Q: What is the target, and where does the binder sit on it? The binder is an antibody Fv, and these are the sequences.

Target: MKIKKGDNVIVIAGKDRGKTGKVEKVFTKTDMVLVEGVNVITKHQKNRRSGSQGQVVKKAAPVHVSNVALSEGGKPVRVGYKQEGEKKARVSRKSGKTI

Starting design: VH: EVQLVESGGGLVQPGGSLRLSCAASGYTYSFYEMNWVRQAPGKGLEWVGDIGNIGDTTNYNQNFKDRFTISRDKSKNTAYLQMNSLRAEDTAVYYCARLVLTPEILFTLLYWGQGTLVTVSS VL: DIQMTQSPSSLSASVGDRVTITCRASESVTDNGNNFLNWFQQKPGKAPKLLIYSASSLQSGVPSRFSGSGSGTDFTLTISSLQPEDFATYYCHQSLGGSQAFGQGTKVEIK

Computed backbone of the complex, before any changes:
Amino acid sequence: MKIKKGDNVIVIAGKDRGKTGKVEKVFTKTDMVLVEGVNVITKHQKNRRSGSQGQVVKKAAPVHVSNVALSEGGKPVRVGYKQEGEKKARVSRKSGKTI
Amino acid sequence: EVQLVESGGGLVQPGGSLRLSCAASGYTYSFYEMNWVRQAPGKGLEWVGDIGNIGDTTNYNQNFKDRFTISRDKSKNTAYLQMNSLRAEDTAVYYCARLVLTPEILFTLLYWGQGTLVTVSS
Amino acid sequence: DIQMTQSPSSLSASVGDRVTITCRASESVTDNGNNFLNWFQQKPGKAPKLLIYSASSLQSGVPSRFSGSGSGTDFTLTISSLQPEDFATYYCHQSLGGSQAFGQGTKVEIK
């Protein structure tokens, strides 16, 4: 199953297991995704002015696609396909909606 | 039907090592984690750790992180618990259990093995 | 890590009594409306058996006298009319995030 930008996903493994969010970016070379609200880390950003204190920011870091599954309504979705002309569309087996 | 069978328990001396196995058979859900849970005599359940089905991602109870390692062999449908530097307090029945994820069941230890006894004694 | 505190540690009750067991999590185990809180029954010499998943959903084959409620950090298991076969130890369990945990257990003894 290929995860796309804009997909709703649930984390199925690792420290964020059970959290849900939307895919903001896909990194196809490494099979990683950025998911809103998932794998949030704390970074210290240096101030470029001499003598100034740095600051703390929170950023989402990528997670591997194997640690997420497609979700619908906050729950994992069983995925099906239906023919739409010459292409297959990805659908939820529960709702029948294209996802 | 899912069946889980633990093996590899026995008597071991303090400071020793032991590897437990959990062989799984039957229906397999698409998204699940294999878990180790232990129970010392007369005590409650204590989660040891888990390993993911697809990406081999592990999580550990911090109390065991440095001494215990969870791994698996996908071709044998088997998970392992490597226990090192064993202590008397590690004496327990060790269960494997499958954490299941479906649209209806969210991360629940649905299937359990029978347990294998580890005794750490001089 | 999320710690689970169960109350009481043990209780004695008569057949037919209503029994209530509580479980408190140190942090919320509810995310996006999903409760990652489960209840197990364990009889001596046997593996734990799932009773309730997602805080309130009754597992197949479990008698309807068992029910669960709660969300966030506070959860309850209720046995509406205790039966002789309900002598067991009960555990709550949370599965949100990278650290799972059980409550310490509640031993239910029949008078």

A: The target is uL24, a protein of the large subunit of the bacterial ribosome. The site comprises its residues I10 to T20, together with S66, N67, A69 and a loop around P76. Every structure and binding effect discussed here is calculated, with no measurement behind it. Binder residues are labelled heavy or light, and numbering runs sequentially along each chain instead of following an antibody scheme.

Q: How does binding shift, if at all, with light D31→L and light L96→Y together?

A: It is predicted to shift sharply downward. In the starting design, light D31 rests against target K19 and light L96 against target G18. The mutant has no reliable bound structure, so its contacts are unknown. Losing a polar group beside the lysine may matter, but the two mutations cannot be judged separately. Neither is kept.

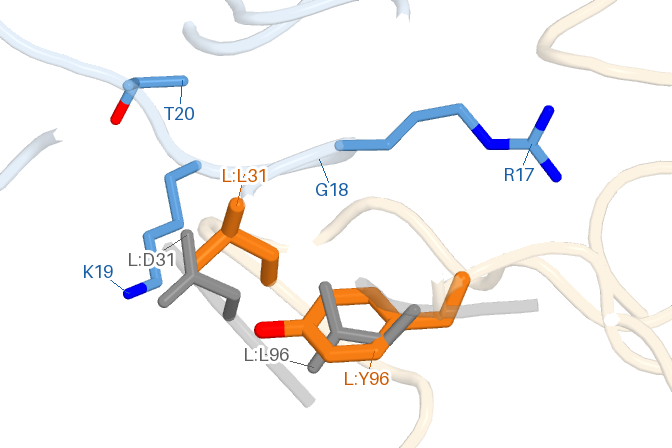
Light D31→L and L96→Y near target R17 to T20, with old side chains gray, new ones orange and target residues blue. The close-ups each come from a single predicted structure, whose polar contacts are dashed; the text follows the consensus of the predictions, so the two can differ.

Q: Is the mutant with heavy G55→D and heavy F107→R better, worse or tied?

A: Far worse, by prediction. Heavy G55 only grazes target S66, whereas heavy F107 lies against target I12, R17 and G18. The mutant cannot be placed with confidence. Trading a nonpolar ring for a positive charge beside target R17 looks unfavorable, though the new aspartate could also contribute.

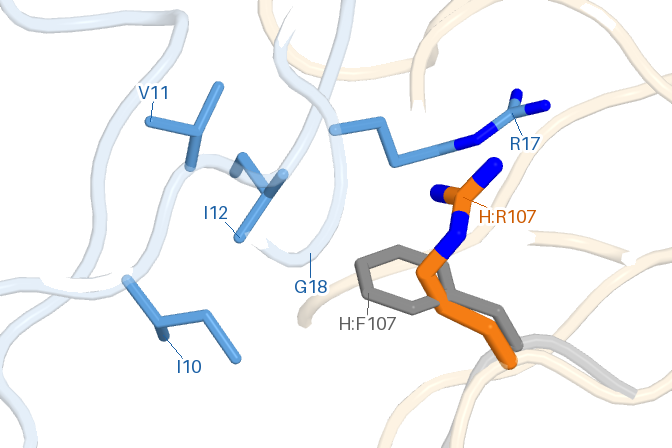
Heavy F107→R, laid onto the earlier design's pose, near target I12, R17 and G18.

Q: Does the light F36→Y mutant retain less affinity than the best design so far?

A: Yes, it is predicted to retain much less. Light F36 sits against target G18, and with tyrosine there is no dependable pose. Tyrosine adds only a hydroxyl, and the contacts do not explain why that costs so much in this design.

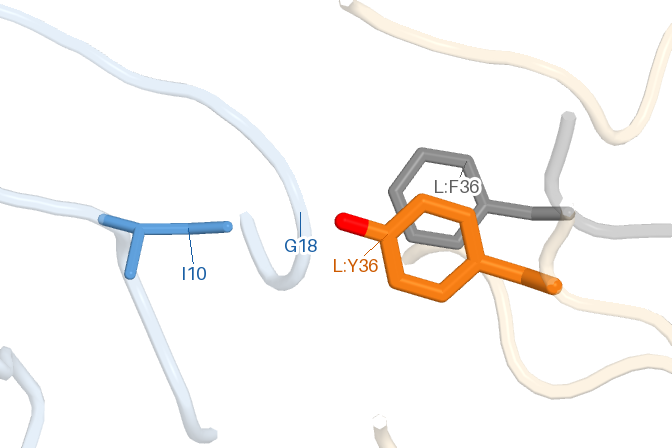
Light F36→Y beside target I10 and G18.

Q: Does the light S95→Y mutant gain or lose affinity?

A: It loses a great deal of predicted affinity. Light S95, in CDR-L3, just brushes target R17, and the mutant's placement is uncertain. A large ring may crowd this loop, where the backbones of light G97 and G98 hydrogen-bond to target R17 and K15.

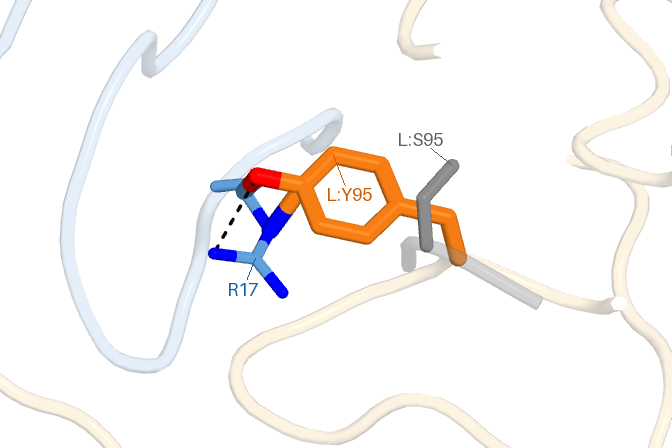
Light S95→Y beside target R17.

Q: Does light S95→F weaken the interaction?

A: Yes, the modelled interaction weakens greatly. Again, serine's faint contact with target R17 gives way to an unreliable pose. Since the ring fares badly with or without a hydroxyl, bulk or the loss of serine itself is the likelier cause.

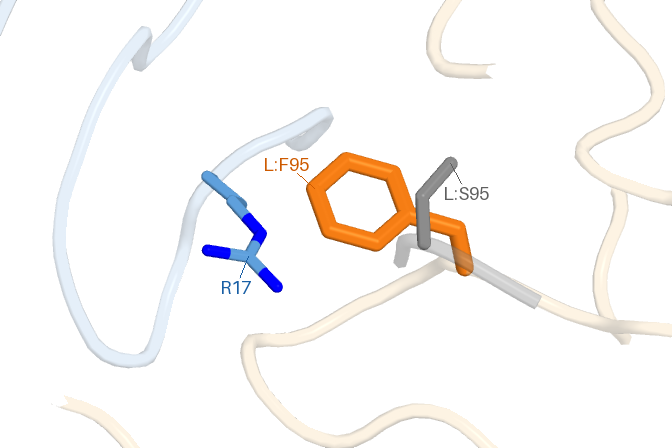
Light S95→F beside target R17.

Q: Which way, if any, does binding move with heavy G55→Q and heavy L99→E?

A: Predicted binding moves down. Heavy Q55 turns a marginal contact with target S66 into a hydrogen bond, and heavy E99 replaces leucine's packing against target R17 with a salt bridge. That arginine already pairs with heavy E33 and D50, so another acid may not repay the cost of burying its charge and losing nonpolar contact. Either mutation could be responsible, however.

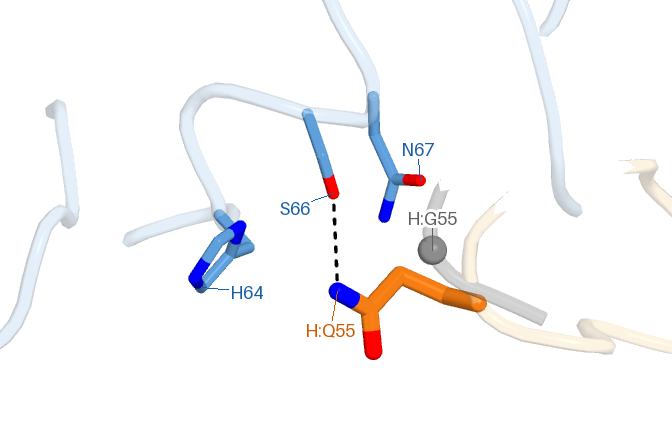
Heavy G55→Q near target H64, S66 and N67.

Q: How would you tag heavy L106→I with light L96→P: better, worse or tie?

A: Worse, by a wide computed margin. The original leucines meet target P76 and G18 respectively, and the mutant yields no trustworthy complex. Proline restricts the backbone and might distort CDR-L3, while isoleucine branches closer to the backbone and might fit target P76 less well.

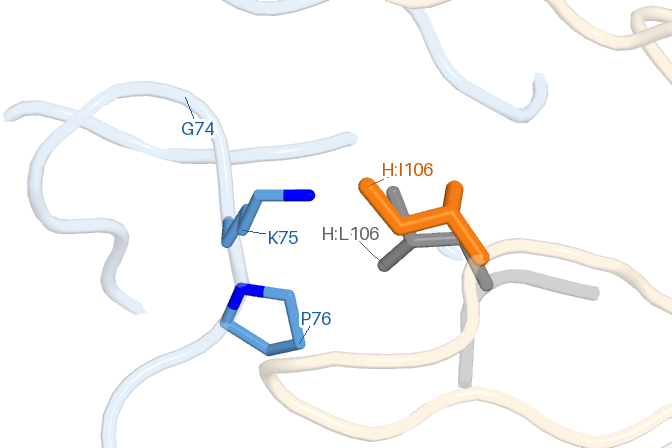
Heavy L106→I near target G74, K75 and P76.

Q: Does heavy L99→A leave less affinity than the best design so far has?

A: Yes, the expected affinity is lower. Leucine presses against target R17, while the shorter alanine makes no lasting contact with the target. Together with the glutamate mutant, this suggests that the position needs a nonpolar side chain long enough to reach the arginine.

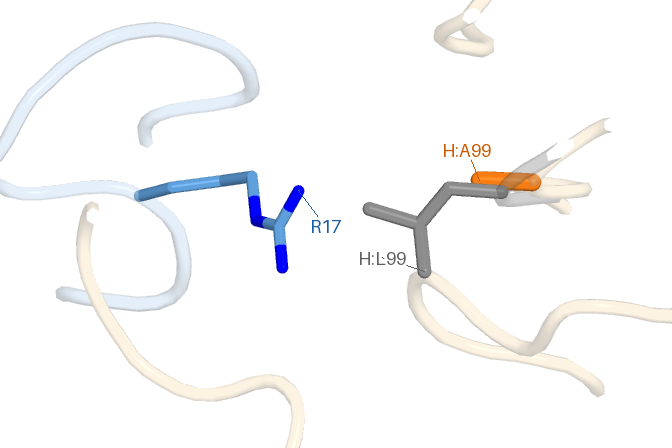
Heavy L99→A beside target R17.

Q: Is affinity gained or lost with heavy P103→L and light S95→D?

A: Much of the predicted affinity is lost, so the starting design remains the best design so far. There, heavy P103 leans on target R78 and light S95 skims target R17, but the mutant's contacts cannot be read reliably. Removing proline may loosen CDR-H3, or aspartate may fit poorly in serine's place.

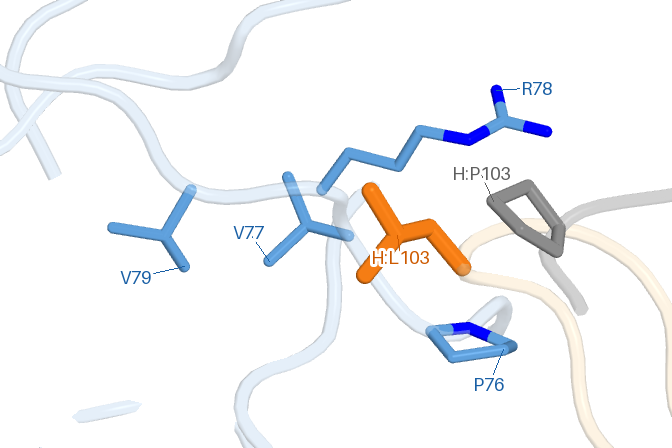
Heavy P103→L, laid onto the earlier design's pose, near target P76 to V79.

Q: Does heavy G52→S weaken the interaction?

A: No, the predicted interaction tightens, and this becomes the best design so far. The glycine, in CDR-H2, has no consistent target contact, whereas serine just reaches target A13. Elsewhere, light D31 gains a hydrogen bond to the backbone of target T20. With so little direct contact, serine may help by steadying its loop.

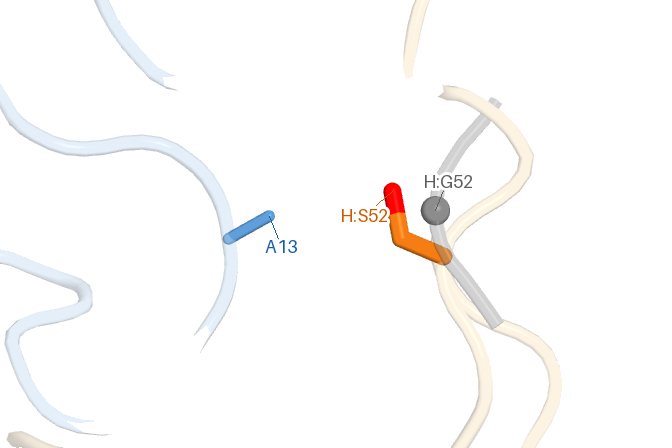
Heavy G52→S beside target A13.

Q: From there, how does binding shift with heavy E33→D and heavy L106→V?

A: It shifts far downward in the prediction, and both are dropped. Heavy E33 lies along target R17 and forms a salt bridge with it, while heavy L106 contacts target P76. No convincing pose emerges for the mutant. Both mutations keep the chemistry but shorten the side chain, which suggests that reach matters at one position or both.

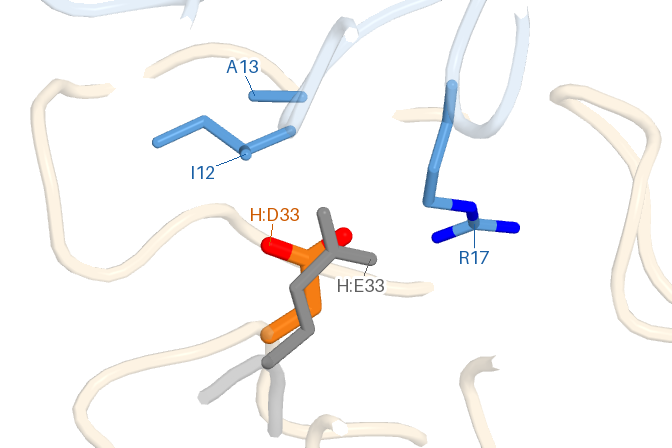
Heavy E33→D, laid onto the earlier design's pose, near target I12, A13 and R17.

Q: Better, worse or tie for light D31→N with light F36→Y?

A: Better, as computed, and both are carried forward. Light Y36 still sits against target G18 and now hydrogen-bonds to its backbone, which glycine leaves accessible. Light N31 keeps the bond to the backbone of target T20 but gives up aspartate's other bond to that residue and its contact with target K19. Heavy T57 regains a hydrogen bond to target N67, and the backbone of light S95 gains one to target R17.

The same tyrosine fares badly alone in the starting design. Its effect therefore seems to depend on light N31, heavy S52 or both.

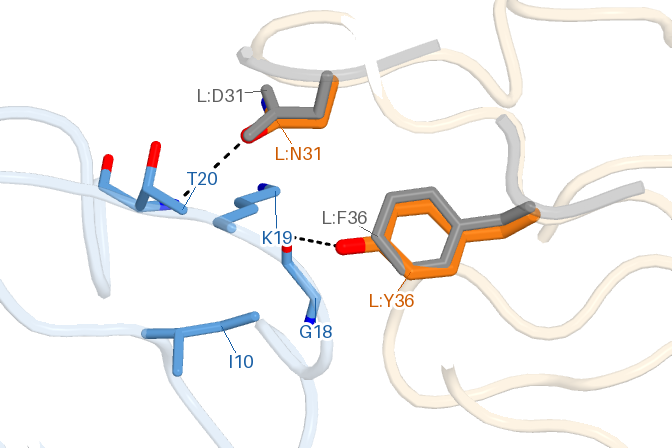
Light D31→N and F36→Y near target I10, G18, K19 and T20.

Q: Does the mutant with heavy D56→G and light L96→Y retain less affinity?

A: No, it is predicted to hold more, making it the best design so far. Light Y96 keeps leucine's contact with target G18 and extends to target K19, whose long side chain offers a plausible surface for a ring. Heavy position 56 has no persistent target contact before or after, and heavy L106 loses its packing against target P76.

Neither mutation can take sole credit. The earlier loss with this tyrosine may reflect its pairing with light D31→L or the different surrounding residues.

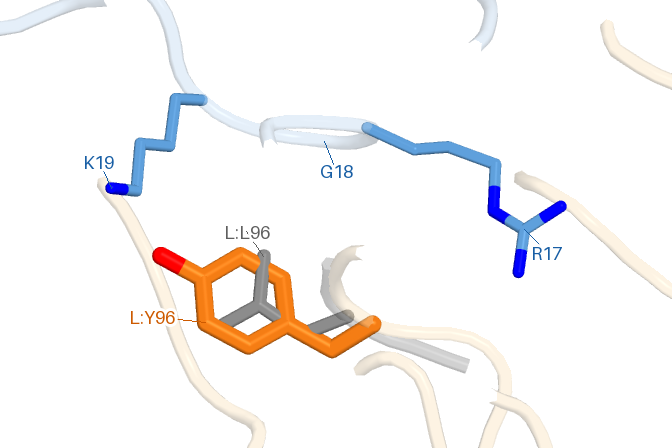
Light L96→Y near target R17, G18 and K19.

Q: Tell me whether the heavy D50→W mutant gains or loses affinity.

A: It loses predicted affinity and is set aside. Aspartate forms a salt bridge with target R17, which tryptophan hardly touches. Packing also disappears between heavy E33 and target R17, heavy F31 and target A69, and heavy T57 and target A13, although heavy L106 returns to target P76. The neutral ring probably both removes a useful charge pair and displaces its neighbors.

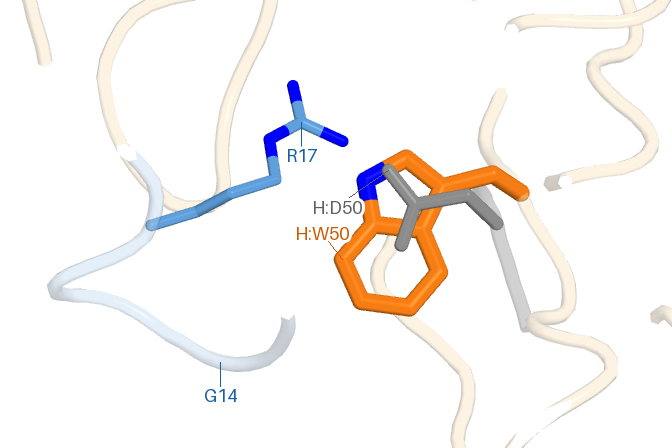
Heavy D50→W near target G14 and R17.

Q: Is the interaction weaker with light S99→Q?

A: No, the modelled interaction is essentially unaffected, and serine stays. It makes only glancing contact with target R17, and glutamine makes no stable target contact, so there appears to be little to lose.

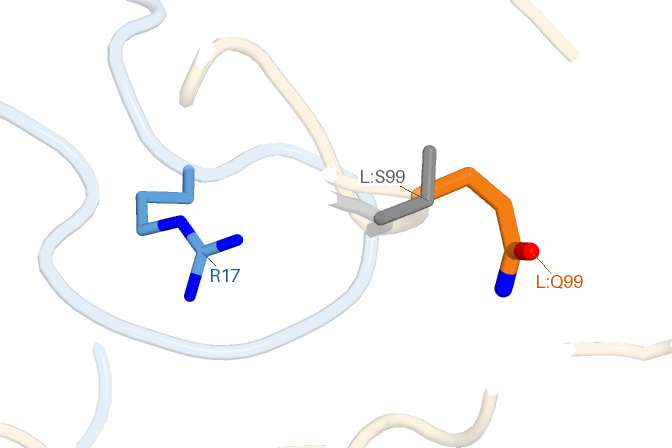
Light S99→Q beside target R17.

Q: How does binding shift, if at all, with heavy L101→Y?

A: It is expected to shift downward, so leucine stays. Heavy L101 nestles against target I12 and P76. Tyrosine keeps both and adds target I10, while heavy L106 regains target P76. These contacts do not explain the loss, though a larger ring with a polar tip may suit this nonpolar patch less well.

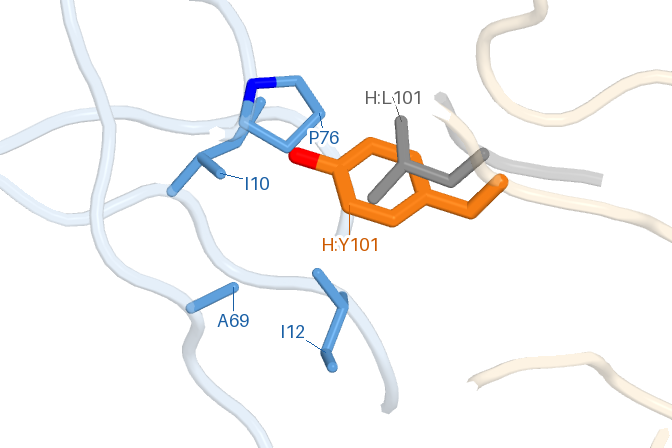
Heavy L101→Y among target I10, I12, A69 and P76.

Q: Would you call heavy N59→S better, worse or a tie?

A: A predicted tie, and asparagine is kept. It rests against target G14, whereas serine only brushes target G14 and R17. Heavy I54 picks up target I12, while target R17 loses packing from heavy E33 and light Q100 and its bond to the light S95 backbone. These changes may offset one another.

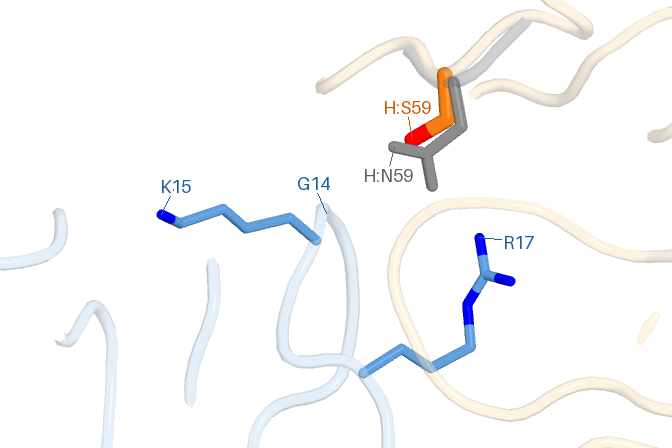
Heavy N59→S near target G14, K15 and R17.

Q: Which design is best overall?

A: The one carrying heavy G52→S and D56→G with light D31→N, F36→Y and L96→Y. It is predicted to bind far better than the starting design, and its interface is modelled with confidence.

Final design: VH: EVQLVESGGGLVQPGGSLRLSCAASGYTYSFYEMNWVRQAPGKGLEWVGDISNIGGTTNYNQNFKDRFTISRDKSKNTAYLQMNSLRAEDTAVYYCARLVLTPEILFTLLYWGQGTLVTVSS VL: DIQMTQSPSSLSASVGDRVTITCRASESVTNNGNNYLNWFQQKPGKAPKLLIYSASSLQSGVPSRFSGSGSGTDFTLTISSLQPEDFATYYCHQSYGGSQAFGQGTKVEIK

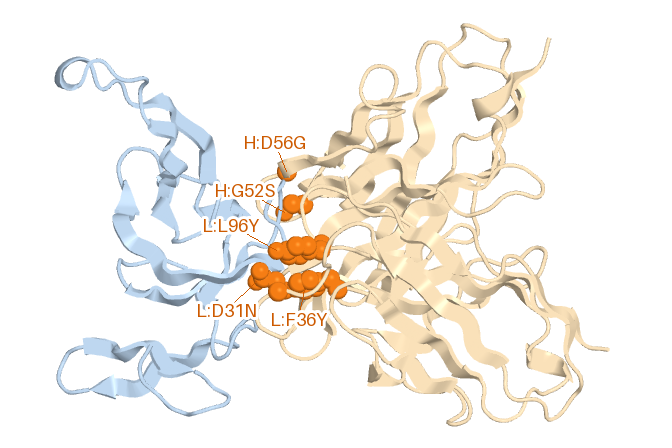
The whole final complex, with the target pale blue, the binder pale orange and side chains that differ from the start as orange spheres.

Q: What does this target want from a binder?

A: The predictions favor an interface built around target R17. Acids at heavy E33 and D50 pair with its charge, nonpolar heavy L99 and F107 lie against it along with light Q100, and the CDR-L3 backbone supplies hydrogen bonds. Nearby, nonpolar heavy F31, L101 and P103 cover the patch formed by target I12, A69 and P76, and acidic heavy E104 pairs with target R78.

Around target G18 and K19, they favor tyrosines at light 36 and 96, in a design that also has light N31, heavy S52 and heavy G56. Small polar side chains serve the edges, where light N32, light N34 and heavy T57 hydrogen-bond to target T20, K75 and N67 respectively.

They disfavor aromatic rings at light 95, tryptophan at heavy 50, tyrosine at heavy 101 and trimming heavy L99. Shortening heavy E33, charging heavy 107 and putting proline at light 96 also look risky, though each appears only in a pair. Extra contacts do not guarantee better predicted binding, and a mutation that fares badly in one setting can belong to a better design in another.